# Mutating a nanobody against an eIF4G3-like protein

The target was eukaryotic translation initiation factor 4 gamma 3-like isoform X1 from Alosa sapidissima.

Target sequence: MFHRVMKKLRQISIHSELHLRAVVEMVTERAIAEPKFSKVYADLCCCMKGLKVPMAEKRGTTLNFQKLLLNCCKMEFERAVEQVEERQIEDRQRHLEEGLEKTCVEVQQRSLGIFKFIGELFKLKMVSEGIIHDCIVRLLKKSKSLRLKSTSTGHFNPLWSLCVLLCTTGKDLDFERAKPRMDQYFNQMKNPPTGFISCCRMWLI

Starting nanobody, numbered sequentially: QVQLQESGGGLVQAGGSLRLSCAVSGIPPGSYFAYWYRQAPGKQRELVAIILSPTLTFYADSAKGRFTISRDNTKNTVYLQMDNLKPEDTAVYYCNADDEDDEYWGQGTQVTVSS

Predicted complex (target, then binder):
């Protein structure tokens, strides 16, 4: 299935840096927006990981799909987190609170999509375990930051994204090596979202 | 048994539009990727469009901006909307699908674009 897809995508034209970047951005955007297809998109990315194109510069270097994919995922994670903070600064309390609430829901849904996709990529060895731990640390820091600012909305909680990441990666993380760090992460948690315990049960027992 | 059955071909004047349909049976909706190919007289069969999910689509340069591939999972049907048709779009159009096991082909439908 995916081998035939790769052959067909090459027929349509993935021969330049511009085309490769466009494909990476499109696949990443669809994976984030459509989390129920996240595994399908991760499998597609795994088939494309060996794609290389010449860079525009004359150094004989190539641009590869996997590096572009990881950079794209990082940018989307960073953007989703930053958008909530930017919206909290604005005036016009009543309208801004309704707009902030809708924006927070959209950012939460997008964040769930990003971390589900990263988790699926990890299961396929496209993403290292170190990157997963970096994601965990960033989500825990953001959760603490939002609690300290006394935000008035409960529609965005980075711990939901953490739950999705941990449930998606599951047993593919090295339990023995990861357990002391995971125990530290859970000890830092306060007010976990409803359903978090069942999603992260293997780490808490 | 898997079957792909195309319909909607015919004769149309340049600048006109057609919508091709591919009725899929024997494979569940959402378990396969779908494609449209075409073969002009004396030419090799060429890939025109790919649909990997309801919103993830790819097009050959000759089709970009004029053709739209889509699917309706409730009818298990794949579509190709063709707009601003040109005489060079004249070909037999084939529906193609991939599942985990095999690749399947329809019989084709003739599209003729007159000047």
């Amino acid at each position: 299935m995916f081998h035939r897809v790769m052959k067909k995508l090459r027929q349509i034209s993935i021969h330049s840096e511009l085309h490769l970047r466009a494909v990476v951005e499109m696949v990443t955007e669809r994976a984030i927006a459509e989390p129920k297809f996240s595994k399908v998109y991760a499998d597609l990315c795994c088939c494309m990981k060996g794609l290389k194109v010449p860079m525009a510069e004359k150094r004989g270097t190539t641009l590869n799909f996997q590096k572009l994919l990881l950079n794209c995922c990082k940018m989307e994670f960073e953007r989703a987190v930053e958008q909530v903070e930017e919206r909290q600064i604005e005036d016009r309390q009543r309208h801004l609170e309704e707009g902030l609430e809708k924006t927070c829901v959209e950012v939460q849904q997008r964040s769930l999509g990003i971390f589900k996709f990263i988790g699926e990529l990890f299961k396929l060895k496209m993403v290292s375990e170190g990157i997963i731990h970096d994601c965990i640390v960033r989500l825990l820091k953001k959760s603490k930051s939002l609690r300290l600012k006394s935000t008035s909305t409960g529609h965005f909680n980075p711990l939901w994204s953490l739950c999705v990441l941990l449930c998606t990666t599951g047993k593919d993380l090295d339990f023995e090596r990861a357990k002391p760090r995971m125990d530290q992460y859970f000890n830092q948690m306060k007010n976990p979202p409803t359903g978090f315990i069942s999603c992260c049960r293997m780490w808490l027992i | 048994q898997v079957q792909l059955q195309e319909s909607g071909g015919g004769l149309v004047q340049a600048g006109g539009s057609l919508r091709l349909s591919c009725a899929v049976s024997g494979i569940p909706p959402g378990s396969y990727f779908a494609y449209w190919y075409r073969q002009a007289p004396g030419k090799q069969r060429e890939l025109v469009a790919i649909i990997l999910s309801p919103t993830l689509t790819f097009y050959a340069d000759s089709a970009k901006g004029r053709f739209t591939i889509s699917r309706d999972n409730t009818k298990n049907t794949v579509y190709l909307q063709m707009d601003n048709l040109k005489p060079e779009d004249t070909a037999v159009y084939y529906c193609n699908a991939d599942d985990e096991d095999d690749e399947y082909w329809g019989q084709g439908t003739q599209v003729t674009v007159s000047s």

All structures and mutation effects described here were computed by prediction, not measured.

## Design 1: F58->Y

With F58->Y in CDR2, the design ranked worse than the starting sequence, which remained the parent. Phenylalanine had packed against target L9 and M26. Tyrosine kept L9 but exchanged M26 for I12, while binder P54 and T55 lost their contacts with target F37 and E34. The added hydroxyl probably suited these nonpolar surroundings poorly.

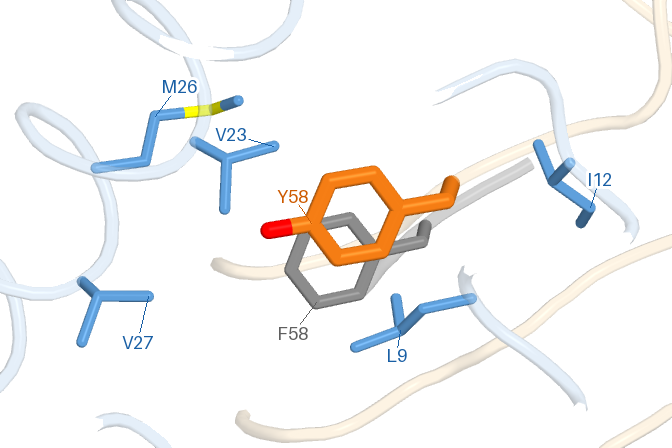
F58->Y is shown with the old side chain in gray, the new one in orange, and target L9, I12 and M26 among the residues in blue. In every panel, a dashed line is a polar contact in that particular model; the description keeps to bonds found in a majority of the models.

## Design 2: F58->I + D98->Q

Predicted affinity decreased sharply with F58->I + D98->Q, and no reliable binding pose emerged. In the parent sequence, D98 in CDR3 formed salt bridges with target R4 and K8. Glutamine removed that charge, and isoleucine replaced the ring lying against target L9 and M26. Either loss could have been responsible.

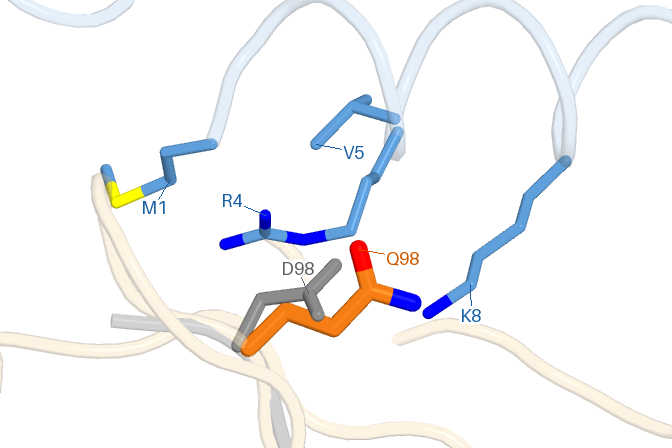
D98->Q is overlaid on the parent's pose near target R4 and K8.

## Design 3: L52->F + S53->F + D102->G

The combination L52->F + S53->F + D102->G ranked better and became the parent sequence. In CDR2, F52 kept leucine's contacts with target V5 and L44 and added L9. F53 gave up serine's hydrogen bonds to target E34 and Y41, lying against R30 and Y41 instead. In CDR3, G102 preserved a backbone hydrogen bond to target R4.

Nearby, binder L56 reached target V23 and F58 reached I12 and I14, although I50, P54 and T55 lost contacts. Broader nonpolar packing may have outweighed the lost hydrogen bonds, but no single mutation could be credited.

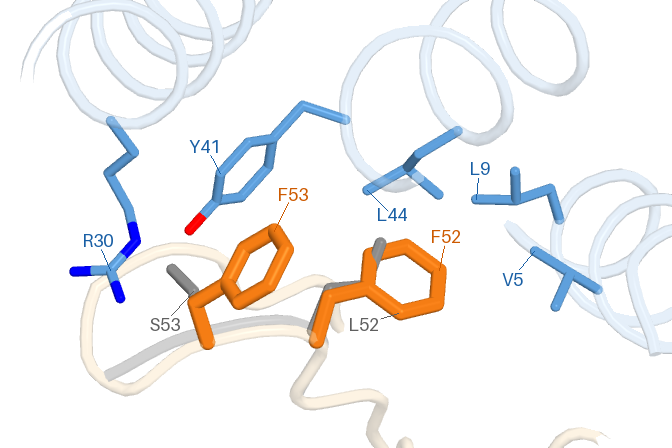
L52->F + S53->F is shown with target V5, L9, R30, Y41 and L44, the old binder overlaid on the new pose.

## Design 4: F33->L + L56->M + G102->S

Together, F33->L + L56->M + G102->S were predicted to impair binding severely, and the model could not place the nanobody with confidence. F33 in CDR1 had covered target M1, F2, V5 and L44, L56 had rested on V23 and M26, and G102 had bonded to R4. A smaller side chain at 33 or a more flexible one at 56 might have loosened the packing, but the effects were inseparable.

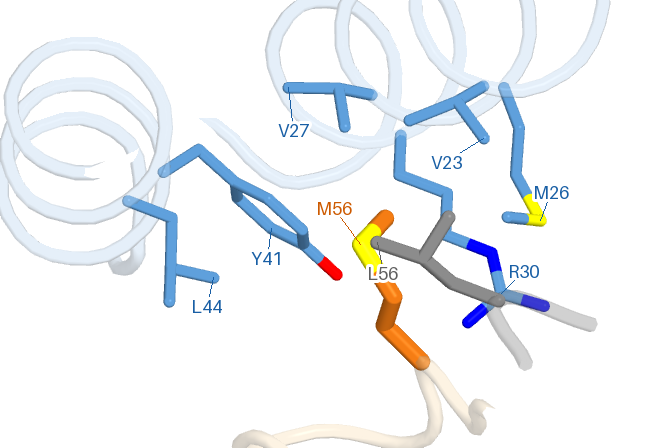
L56->M is shown among target residues including V23, M26 and V27.

## Design 5: I50->A

The single mutation I50->A in CDR2 ranked far worse, with no dependable pose. Isoleucine had packed against target K8 and I12. Alanine's methyl group was probably too short to fill that space or to support the neighboring binder side chains.

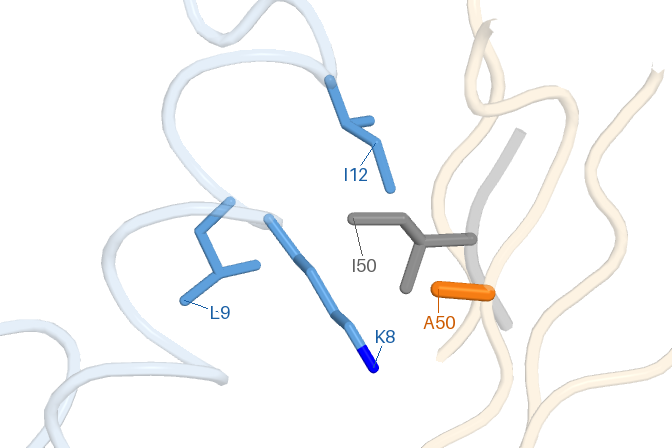
I50->A is shown beside target K8, L9 and I12.

## Design 6: Y35->I + F53->L + E100->Y

A large decrease in predicted affinity followed Y35->I + F53->L + E100->Y, and the nanobody docked differently. Position 35 in CDR1 lost its packing on target K8, and position 53 moved from R30 and Y41 to Q109 and L112. Whereas E100 had only grazed target M1, Y100 packed and hydrogen-bonded along G154 to N157. These new contacts belonged to a much poorer pose, perhaps adopted because aromatic support at the original site had been removed.

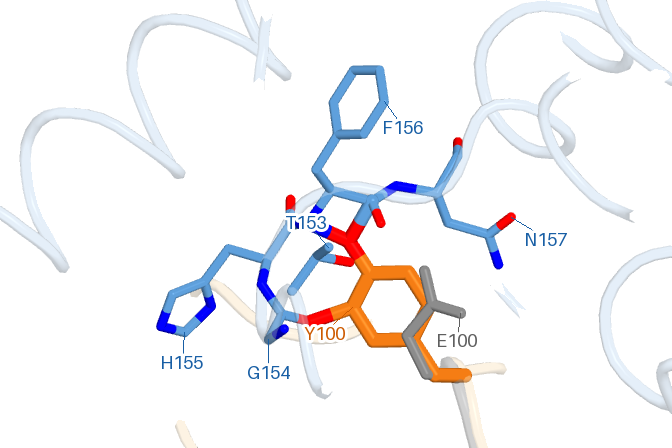
E100->Y is shown near target T153 to N157, with the old binder overlaid on the new pose.

## Design 7: E100->P

On its own, E100->P in CDR3 ranked worse than the parent sequence. Proline packed on target M1 more closely than glutamate had, and binder F33 gained V40. Elsewhere, binder F58 lost target M48, and framework residues D61 and K64 lost hydrogen bonds to H15 and the S13 backbone. In this background, the local gain apparently did not repay the more distant losses.

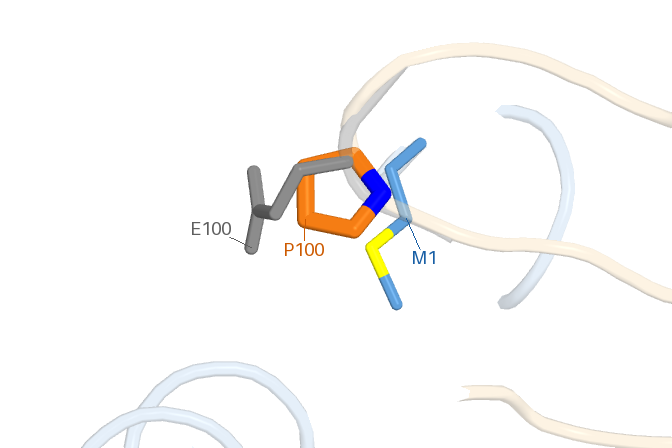
E100->P is shown beside target M1, with the old binder overlaid on the new pose.

## Design 8: E103->F

E103->F in CDR3 was predicted to impair binding greatly and yielded no credible pose. Glutamate had packed against target R4 and formed a salt bridge with K8. Phenylalanine could offer bulk but no negative charge, suggesting that charge pairing mattered on this basic face of the target helix.

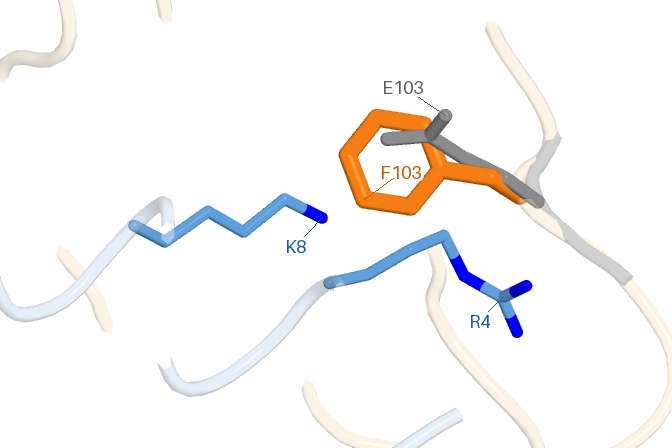
E103->F is overlaid on the parent's pose next to target R4 and K8.

## Design 9: T55->D

Predicted affinity increased with T55->D in CDR2, and this design became the parent sequence. Threonine had made only marginal contact with target M26. Aspartate packed against it and formed a salt bridge with target R30. Because the mutation stood alone, the gain could be assigned to it, most plausibly through this new charge pair.

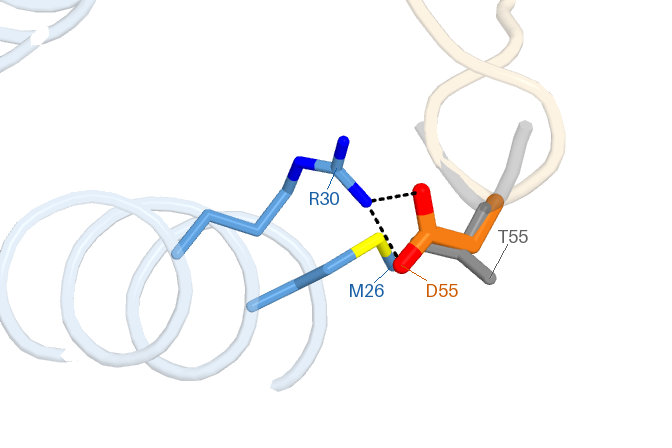
T55->D is shown with target M26 and R30.

## Design 10: F58->Y

In the new parent sequence, F58->Y ranked far worse and left the pose uncertain. F58 now sat among target L9, I12, I14, V23 and M48, all nonpolar. A hydroxyl there would probably have been crowded or short of a hydrogen-bond partner, consistent with the smaller setback in design 1.

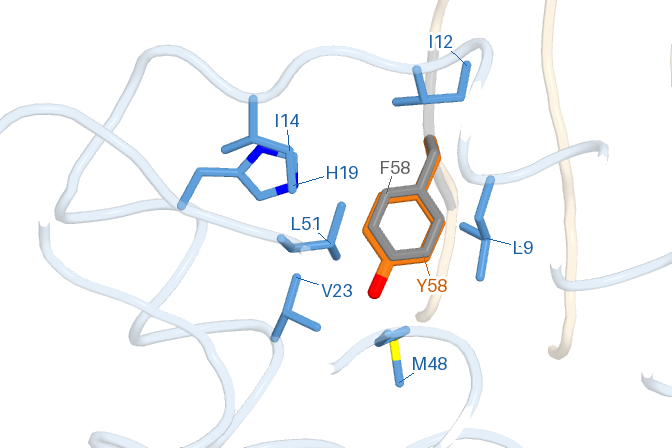
F58->Y is overlaid on the parent's pose amid target residues including L9, I12, I14, V23 and M48.

## Design 11: F53->Y + Y59->H

The CDR2 pair F53->Y + Y59->H decreased predicted affinity substantially. F53 had lain against target R30, Y41 and L44. Tyrosine kept Y41 but shifted toward F37 and E34, hydrogen-bonding to the latter, while binder D55 lost its packing on target M26. Position 59 only brushed the target before and after. Displacement of the ring was a plausible cause, although a contribution from H59 could not be excluded.

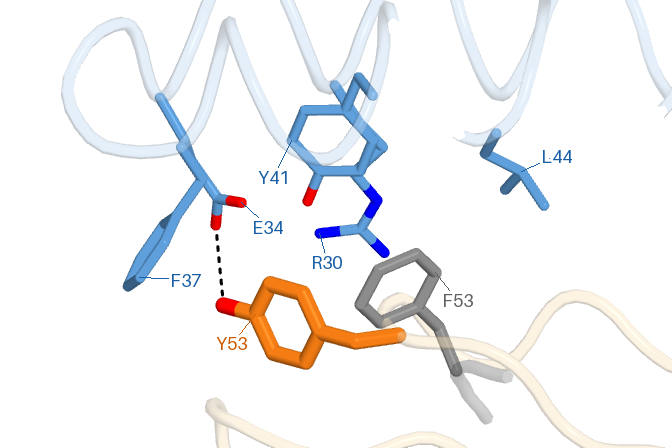
F53->Y is shown with target R30, E34, F37, Y41 and L44.

## Design 12: D99->W + G102->D

The design carrying D99->W + G102->D ranked worse. D99 had made a backbone hydrogen bond to target R4, whereas tryptophan found no stable contact. Position 102 kept its own backbone bond to R4, and binder D101 added one. Binder F58 gained target H19, but F33 lost M1 and D61 lost H15. The mutations may have rearranged CDR3 without making use of the large new ring.

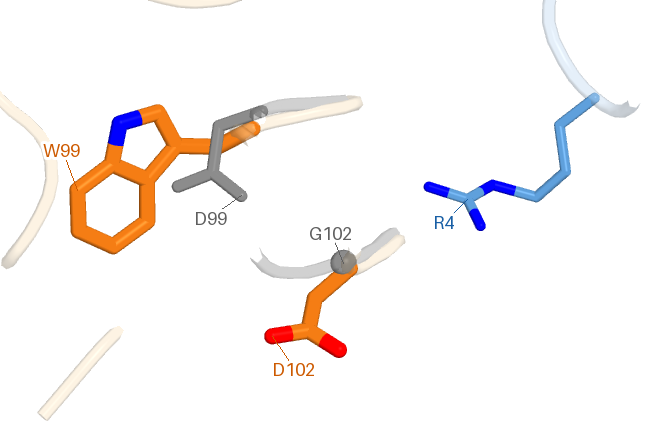
D99->W + G102->D is shown near target R4, with the old binder overlaid on the new pose.

## Design 13: D55->F + Y59->D + D98->F

D55->F + Y59->D + D98->F was predicted to impair binding markedly, and no trustworthy pose remained. The phenylalanines removed the carboxylates that had paired with target R30 (D55) and with R4 and K8 (D98). Y59 had only skimmed target I12 and S13. Lost charge pairing was the likeliest explanation, though no mutation was tested separately.

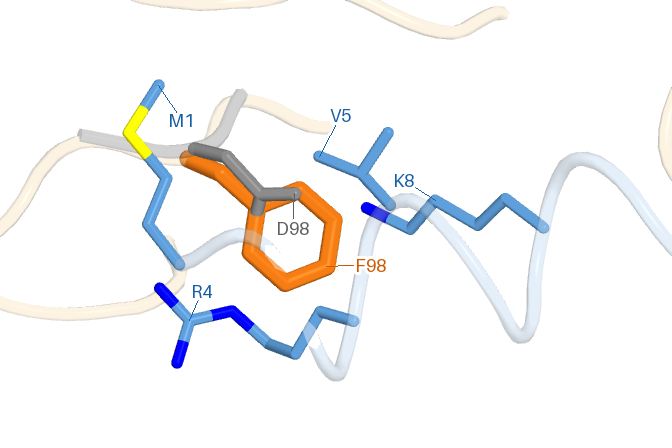
D98->F is overlaid on the parent's pose near target R4 and K8.

## Design 14: F52->L + F53->S

Restoring the starting residues with F52->L + F53->S ranked far worse. L52 touched target V5 and M26 but lost L9 and L44, and S53 retained none of the ring's packing on R30, Y41 and L44. Binder I50 regained target L9, while D55 lost M26 and F58 lost I12. Since G102 was retained, this result supported the value of the aromatic pair without distinguishing its members.

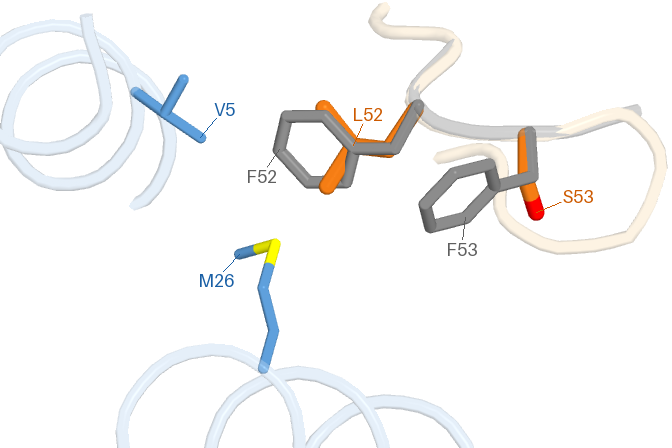
F52->L + F53->S is shown with target V5 and M26, the old binder overlaid on the new pose.

## Design 15: F33->Y + E100->P

F33->Y + E100->P was predicted to improve binding, and both mutations were kept. Y33 contacted target M1, V5 and L44 just as phenylalanine had, and P100 tightened a glancing contact with M1. Proline had done the same in design 7 yet ranked worse, so the contacts did not explain the gain. It may have depended on Y33 or on the background, which now included D55.

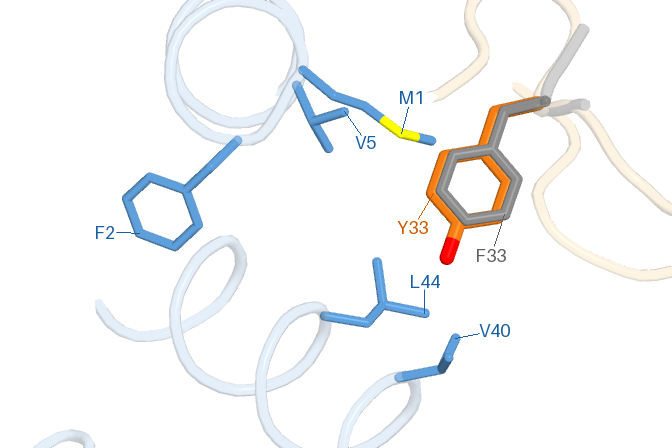
F33->Y is shown with target M1, F2, V5, V40 and L44.

## What the predictions favored

Design 15 was the best overall, ranking far better than the starting nanobody and having a confidently predicted interface. It carried F33->Y + L52->F + S53->F + T55->D + E100->P + D102->G.

Final sequence: QVQLQESGGGLVQAGGSLRLSCAVSGIPPGSYYAYWYRQAPGKQRELVAIIFFPDLTFYADSAKGRFTISRDNTKNTVYLQMDNLKPEDTAVYYCNADDPDGEYWGQGTQVTVSS

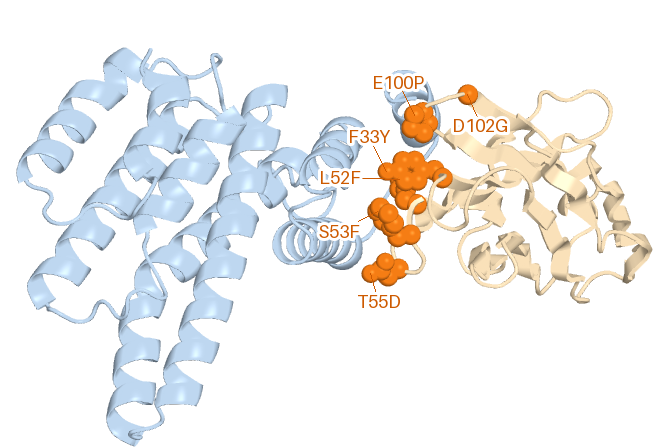
The final complex is shown with the target in pale blue, the binder in pale orange and the mutated side chains as orange spheres.

The predictions favored a nonpolar CDR2 surface on the target's helices: phenylalanines at binder 52 and 53 against target V5, L9, Y41 and L44, phenylalanine at 58 in the pocket around L9, I12 and V23, and isoleucine at 50 against I12. The best design also kept L56 and aromatic residues at 33 and 35, though these were only changed in combination. Around this core, acidic side chains matched the target's positive charges, with D55 facing R30, and D98 and E103 facing R4 and K8. Backbone bonds from binder 99 and 102 also held R4.

The predictions argued against adding a hydroxyl at 58, shortening the side chain at 50, removing the rings at 52 and 53, or replacing the salt-bridging acids with neutral residues. Proline at 100 was favored only in the company of Y33 and D55.